A minibinder against the C-terminal domain of a CdiA tRNA nuclease

The starting design is a 65-residue, mostly helical minibinder that rests against a bacterial tRNA nuclease CdiA C-terminal domain-containing protein and lays a short strand alongside one of the target's own. Every structure and outcome here is a model's prediction, and none has been measured.

Target: MYKIDKENQKIPTAKFSASERRAAQYLADKGHNVVLRLPVNTQVGVRTSDLLVDGVPYDVYTPKTINPNRIISAIAKKNSQAQGIVLDLTETEVTPNQLGNVLERVQGAGATNIYDIVIIGK

Starting design: DLERYLRPVKNDEDAVRAFEAILRTGDRELAREFLERIPVSYWRVLRERFPEYGELFQYRLARAQ

Predicted complex (target, then binder):
Amino acid sequence: MYKIDKENQKIPTAKFSASERRAAQYLADKGHNVVLRLPVNTQVGVRTSDLLVDGVPYDVYTPKTINPNRIISAIAKKNSQAQGIVLDLTETEVTPNQLGNVLERVQGAGATNIYDIVIIGK
Amino acid sequence: DLERYLRPVKNDEDAVRAFEAILRTGDRELAREFLERIPVSYWRVLRERFPEYGELFQYRLARAQ
Repeated sequence: MYKIDKENQKIPTAKFSASERRAAQYLADKGHNVVLRLPVNTQVGVRTSDLLVDGVPYDVYTPKTINPNRIISAIAKKNSQAQGIVLDLTETEVTPNQLGNVLERVQGAGATNIYDIVIIGK
Repeated sequence: DLERYLRPVKNDEDAVRAFEAILRTGDRELAREFLERIPVSYWRVLRERFPEYGELFQYRLARAQ
């Protein structure tokens, strides 16, 4: 095991969402090498920043739906884009208990490229 | 303590060996802490090698401190 890069302790608040900043800080505090990259986009407001955790692409997802099944489906749709998902539950009443065995459910929906789920905002 | 198990992990087989050693202690909280600290690339091999412990791999819950 190696110590995680501390670069993300200097996360600019004006350039990243609160969900992205909390996700990066949590993972860095756990010793991961976390990289937040400024969005490289040609479309205003379309992209979130890329998050790399130990070199692995992660997406941050902040649902508003109160339907746990819709949350699972939305995560599974990210299968081609990310291998990890940070699920920020601050804008929904859905709890981790209502989601159940999240990774198993996401993978059962066909998302075999996703193998890490991080729940924040609880 | 946790650092004893984390320090020797340099590849997949080290991760498997360390995780197996933790599981033998019966300390599930230590197992969760180990999983929270290792590079995420090891999760795939650990899930495959320890399917009977699948509940440990469903998600990580970040708590506000």

Binder R60 and A62 pair their backbones with target I117 and I119. The binder's third helix meets target K30, while its fourth runs from target V53 to Y115 and Q107. Substitutions always refer to the binder, and each mutant is built on and compared with the incumbent, the best design so far.

The first mutant is L6→Q/R37→M/Q58→E/R60→K. L6 has no steady contact, R37 hydrogen-bonds to the backbone of target K30, Q58 to that of target V102 through E104, and R60 forms a salt bridge with target D116. Predicted binding suffers badly, and no reliable pose emerges. Lysine keeps the charge, but methionine and glutamate give up hydrogen-bond donors, which may matter.

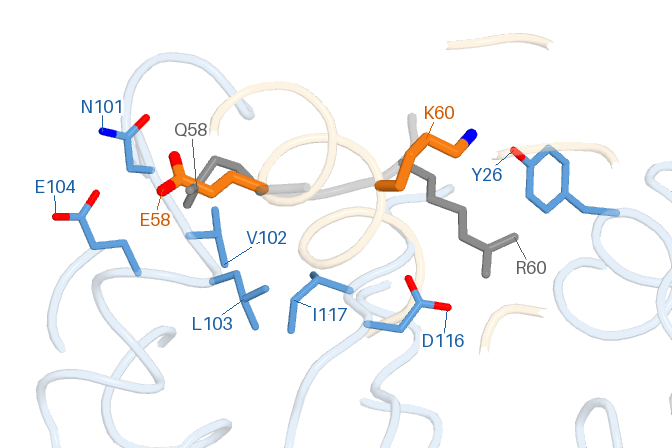
R60→K/Q58→E overlaid on the incumbent's pose near target D116 and L103, with old side chains gray, new ones orange and target residues blue. These views use one predicted model apiece and draw its polar contacts as dashes; the text follows the consensus of the predictions, so the two can differ.

In I38→V/S41→Y, loop residue I38 grazes target H32 and D54, and S41, in the fourth helix, grazes target Y115. The modelled association improves, and this mutant becomes the incumbent. V38 remains peripheral, but Y41 packs on target D54 and V56, and binder V40 also settles against that aspartate. The ring plausibly covers surface that serine cannot reach, though the two substitutions are not separated.

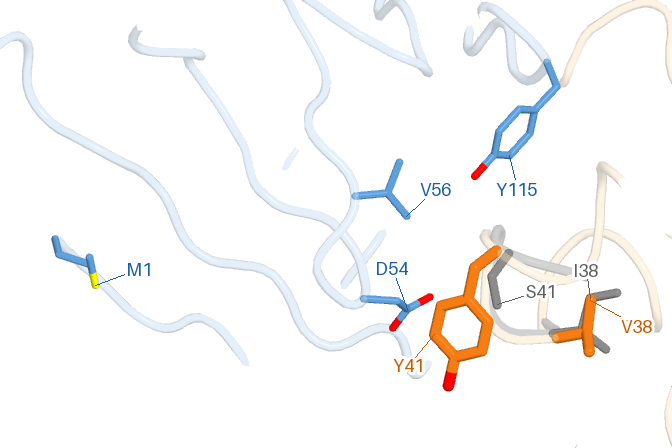
S41→Y/I38→V with target D54, V56 and Y115.

R47→Y/Q58→A replaces an arginine hydrogen-bonded to target Q107 and a glutamine that lies on target N101 and bonds through its backbone to target L103. The mutant is predicted to underperform the incumbent by far, with no settled placement. The lost arginine bond may contribute, but the contacts do not establish a cause.

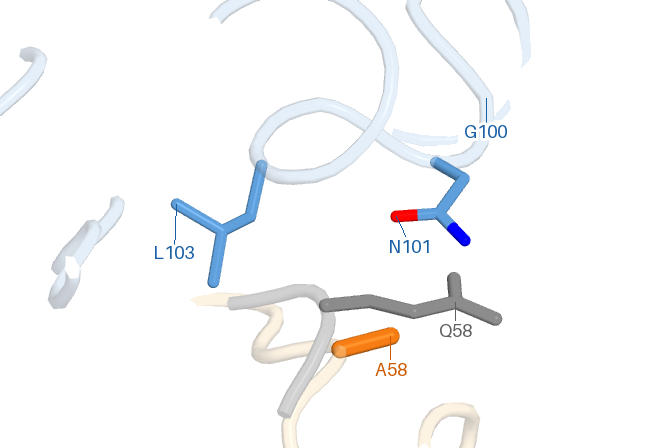
Q58→A overlaid on the incumbent's pose near target N101 and L103.

P39→A/A62→L alters a loop proline resting on target D54 and a strand alanine against target Y26. This binder should bind much less avidly, and its position is uncertain. Losing proline may loosen the loop, or leucine may crowd the paired strands.

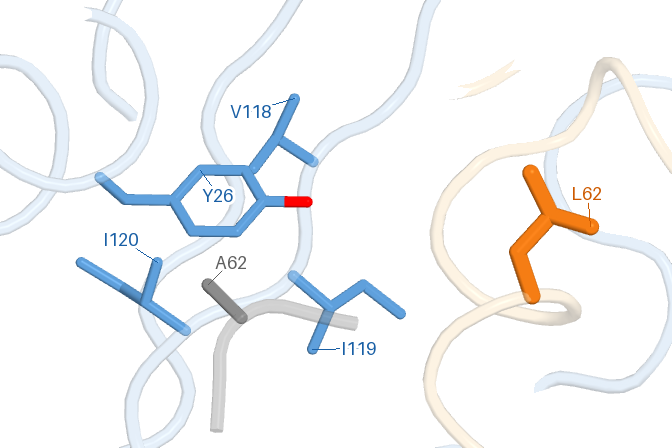
A62→L overlaid on the incumbent's pose near target Y26 and I119.

Next comes P39→N/V40→I/Q58→L/Y59→F. P39 and Q58 lie on target D54 and N101, V40 nestles among target V53, V56 and Y58, and Y59 contacts target P96, I117 and I119. Computed binding falls sharply, with no dependable pose. Even conservative changes could upset closely fitted sites, although any of the four may be responsible.

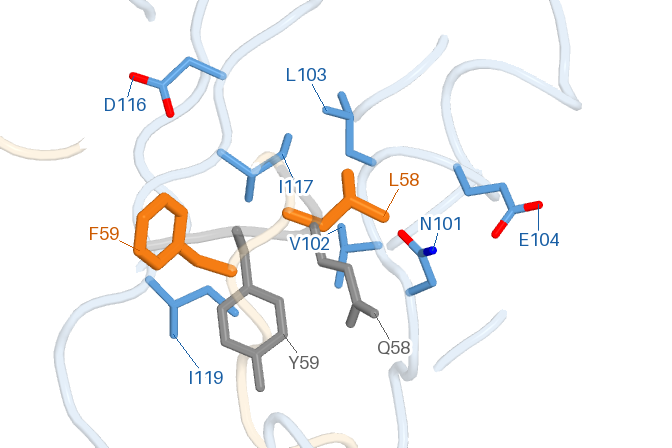
Y59→F/Q58→L overlaid on the incumbent's pose near target L103, I117 and I119.

R37→E/R44→Q/Q58→I/Y59→V changes the arginines on target K30 and Y115, along with the residues on target N101 and P96. The predicted association deteriorates greatly, and docking is unresolved. Valine probably cannot span the hydrophobic patch that tyrosine covers.

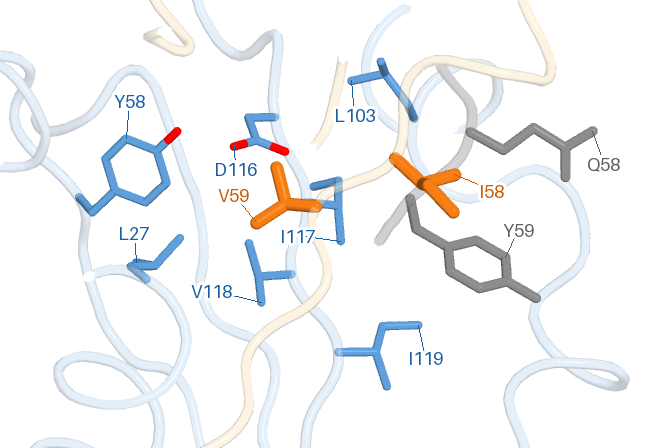
Y59→V/Q58→I overlaid on the incumbent's pose near target L103, I117 and I119.

R37→H/R44→F/Y59→W/R63→W puts rings in place of the same two arginines, the tyrosine on target I117 and I119, and R63, which brushes target K122. The mutant is expected to fall far short of the incumbent and finds no clear pose. Greasier side chains need not fit better, and these may have the wrong shapes.

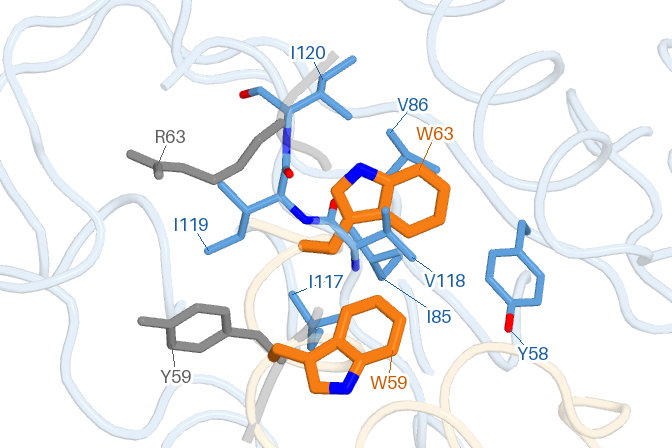
Y59→W/R63→W overlaid on the incumbent's pose near target I117 through I120.

In E36→F/R60→Q, the old residues form salt bridges with target K30 and D116, respectively. The binder should bind far less avidly, and no trustworthy complex forms. Neutral side chains can keep neither ion pair, a likely cost.

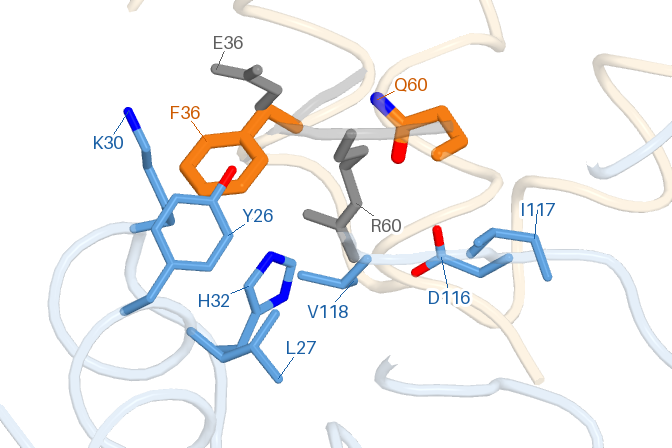
R60→Q/E36→F overlaid on the incumbent's pose near target K30 and D116.

V40→F/R44→H replaces the valine against target V53, V56 and Y58 and the arginine on target Y115. Predicted binding suffers heavily, leaving the pose undefined. Phenylalanine may overfill the valine's site, while histidine lacks arginine's reach.

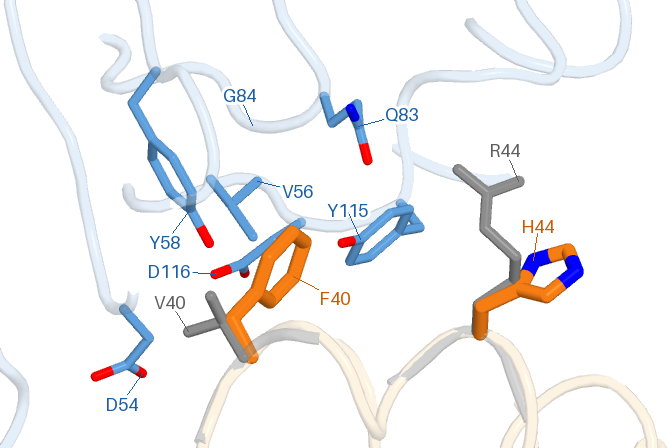
V40→F/R44→H overlaid on the incumbent's pose near target V56, Y58 and Y115.

R37→Q/V40→T/R44→T/L61→I alters the contacts with target K30, V56 and Y115, plus the strand leucine on target I119. The modelled association weakens greatly, without a credible placement. Threonine has valine's shape but would bring a hydroxyl into largely nonpolar surroundings, one possible penalty among several.

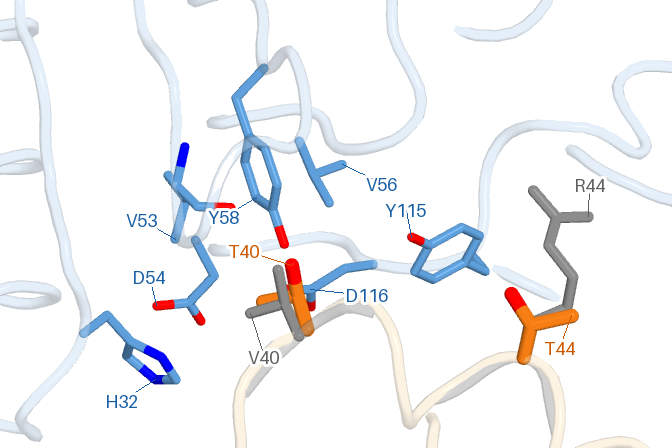
V40→T/R44→T overlaid on the incumbent's pose near target V53, V56 and Y115.

E36→G/P39→K/F57→L/R60→Y changes both salt-bridging residues, the proline on target D54, and F57, a fifth-helix residue that skims target L103. The mutant is predicted to trail the incumbent badly and has no secure pose. Both ion pairs are again forfeited, and glycine may also destabilize the third helix.

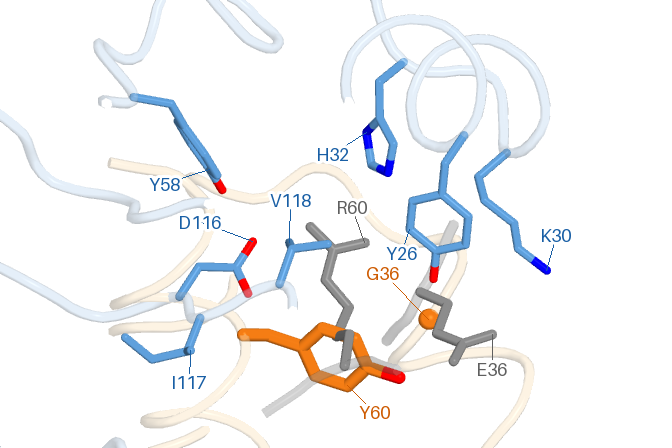
R60→Y/E36→G overlaid on the incumbent's pose near target K30 and D116.

Y41→W/F57→V enlarges the ring on target D54 and V56 and shrinks the residue near target L103. This binder should bind much less avidly, with its orientation in doubt. Tryptophan may fit poorly, or F57 may support the binder's own fold.

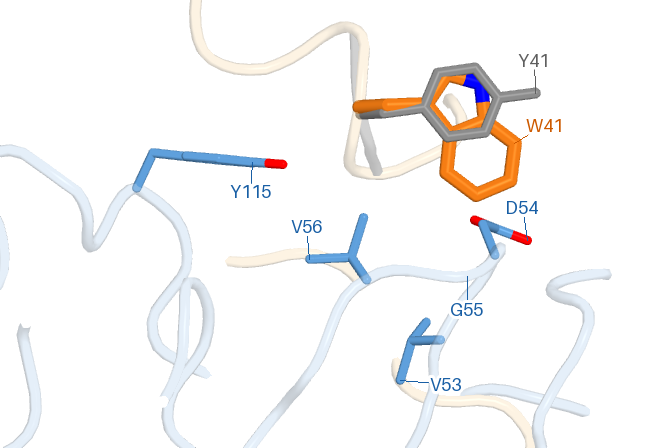
Y41→W overlaid on the incumbent's pose near target D54 and V56.

R37→D/P39→K/R44→E/R47→V replaces residues touching target K30, D54, Y115 and Q107, in that order. Computed binding drops steeply, and no convincing pose remains. Trading three arginines away and adding two acids may suit a surface bearing target D54 and D116 poorly.

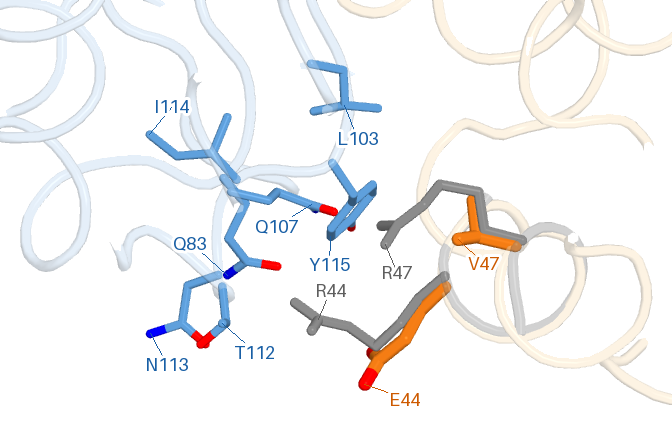
R44→E/R47→V overlaid on the incumbent's pose near target Q107 and Y115.

P39→Y/V40→Y/W43→I/R44→Y reworks two residues at target D54 and two that lie on target Y115. The predicted association deteriorates severely, with no firm docking. Three new tyrosines may be too bulky here, particularly at the valine's site.

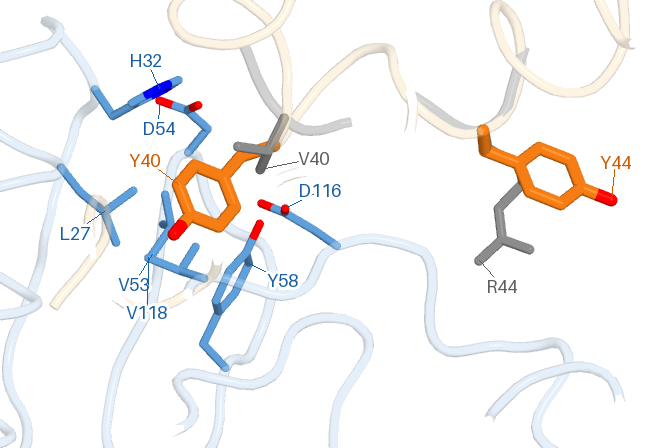
V40→Y/R44→Y overlaid on the incumbent's pose near target V53, D54 and Y58.

In D1→S/W43→R/R47→Y/Q58→A, D1 has no steady contact, W43 lies on target Y115, R47 bonds to target Q107, and Q58 meets target N101 and L103. The mutant is predicted to outbind the incumbent by a wide margin and replaces it. R43 forms a salt bridge with target D116 and a hydrogen bond to the backbone of target Y115. Y47 packs on target L103, Q107 and Y115, binder R44 and E48 gain hydrogen bonds to that tyrosine, and A58 keeps glutamine's contacts.

R47→Y/Q58→A fared badly alone, so its effect depends on the other two substitutions. Since S1 stays off the interface, R43 is the likelier partner: it complements the aspartate, and removing tryptophan may make room for Y47.

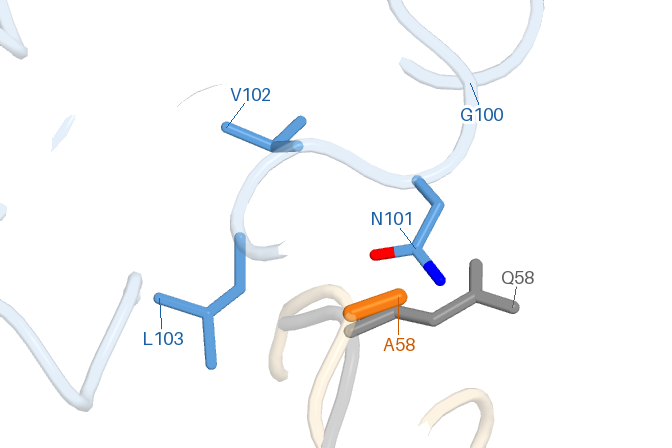
Q58→A with target N101, V102 and L103.

R37→M/F57→W changes the arginine packed on target K30 and the ring skimming target L103. The binder should bind far less avidly than the new incumbent. W57 does pack on target L103, but binder A58 loses its backbone bond there, Y59 leaves target V102, and M37 and E36 no longer pack on target K30. The larger ring may gain its contact by displacing its neighbors.

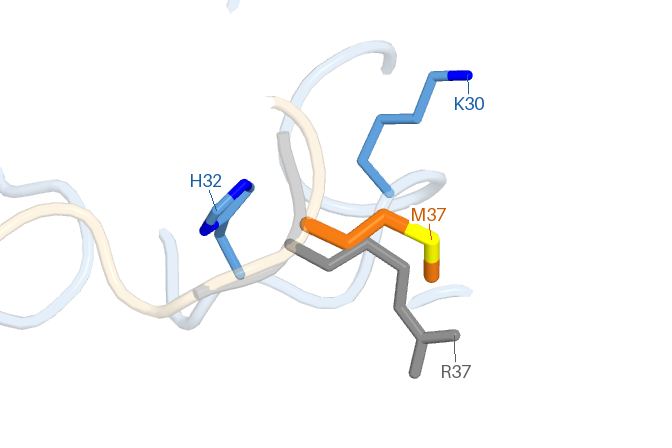
R37→M with target K30 and H32.

E36→Y/R43→N/R44→M/L61→D replaces the partners of target K30, D116, Y115 and I119, respectively. Predicted binding suffers greatly, and the pose becomes unreliable. Two salt bridges are given up and a charge faces an isoleucine, each a plausible cost.

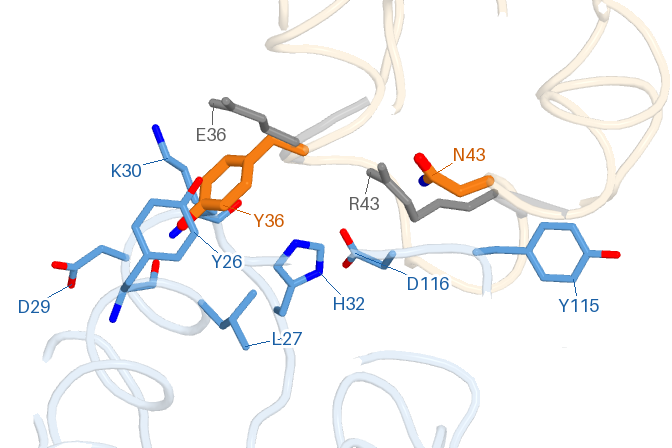
E36→Y/R43→N overlaid on the incumbent's pose near target K30, Y115 and D116.

V38→I/F57→L alters residues that only graze the target, one at H32 and D54, the other at L103. The modelled association deteriorates sharply. I38 brushes only target H32, L57 has no steady contact, and binder E36 and R60 lose packing on target K30 and Y26. These small changes hardly explain so large a drop, which may reflect packing within the binder.

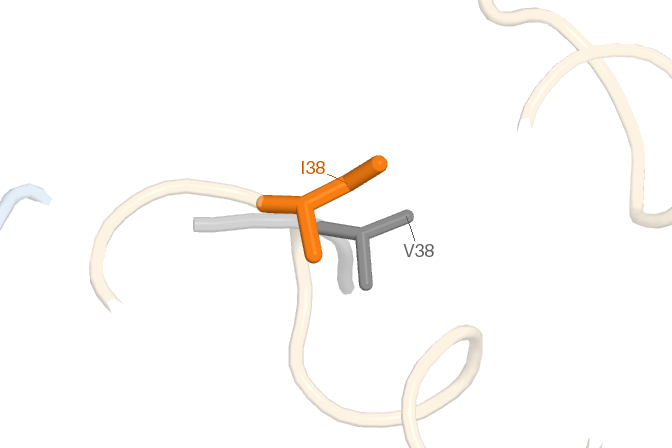
V38→I, with no target residue close enough to be drawn.

The best design is therefore D1→S/I38→V/S41→Y/W43→R/R47→Y/Q58→A, with a confidently modelled interface and predicted binding far better than the start's.

Final design: SLERYLRPVKNDEDAVRAFEAILRTGDRELAREFLERVPVYYRRVLYERFPEYGELFAYRLARAQ

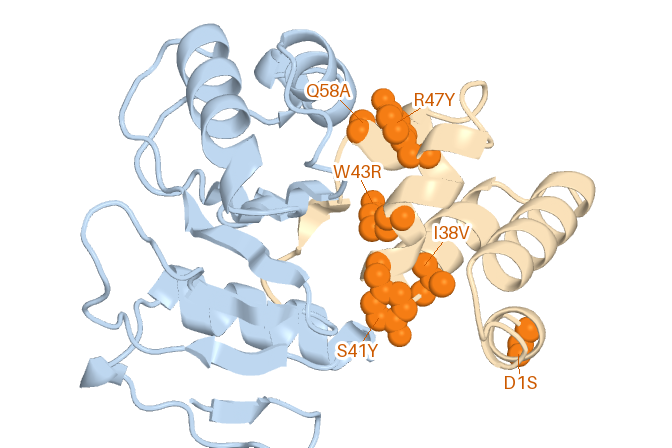
The whole final complex, with the target pale blue, the binder pale orange and side chains that differ from the start as orange spheres.

The predictions favor a binder whose strand at positions 60 to 62 pairs with target I117 and I119, with tyrosine at 59, leucine at 61 and alanine at 62 against the nearby hydrophobic surface. They favor arginines at 43 and 60 for target D116, and glutamate at 36 beside arginine at 37 for target K30. The fourth helix does best with a compact valine at 40, tyrosine at 41 over target D54 and V56, and R44, Y47 and E48 around target Y115. Alanine suffices for the backbone bond at 58, though it and Y47 succeed only alongside R43 and S1.

The predictions disfavor removing the salt bridges, adding bulk at 40 or 62, and replacing P39 or the lightly touching F57. Because every mutant combines substitutions, these preferences are inferences about sets of residues, and no single position is tested alone.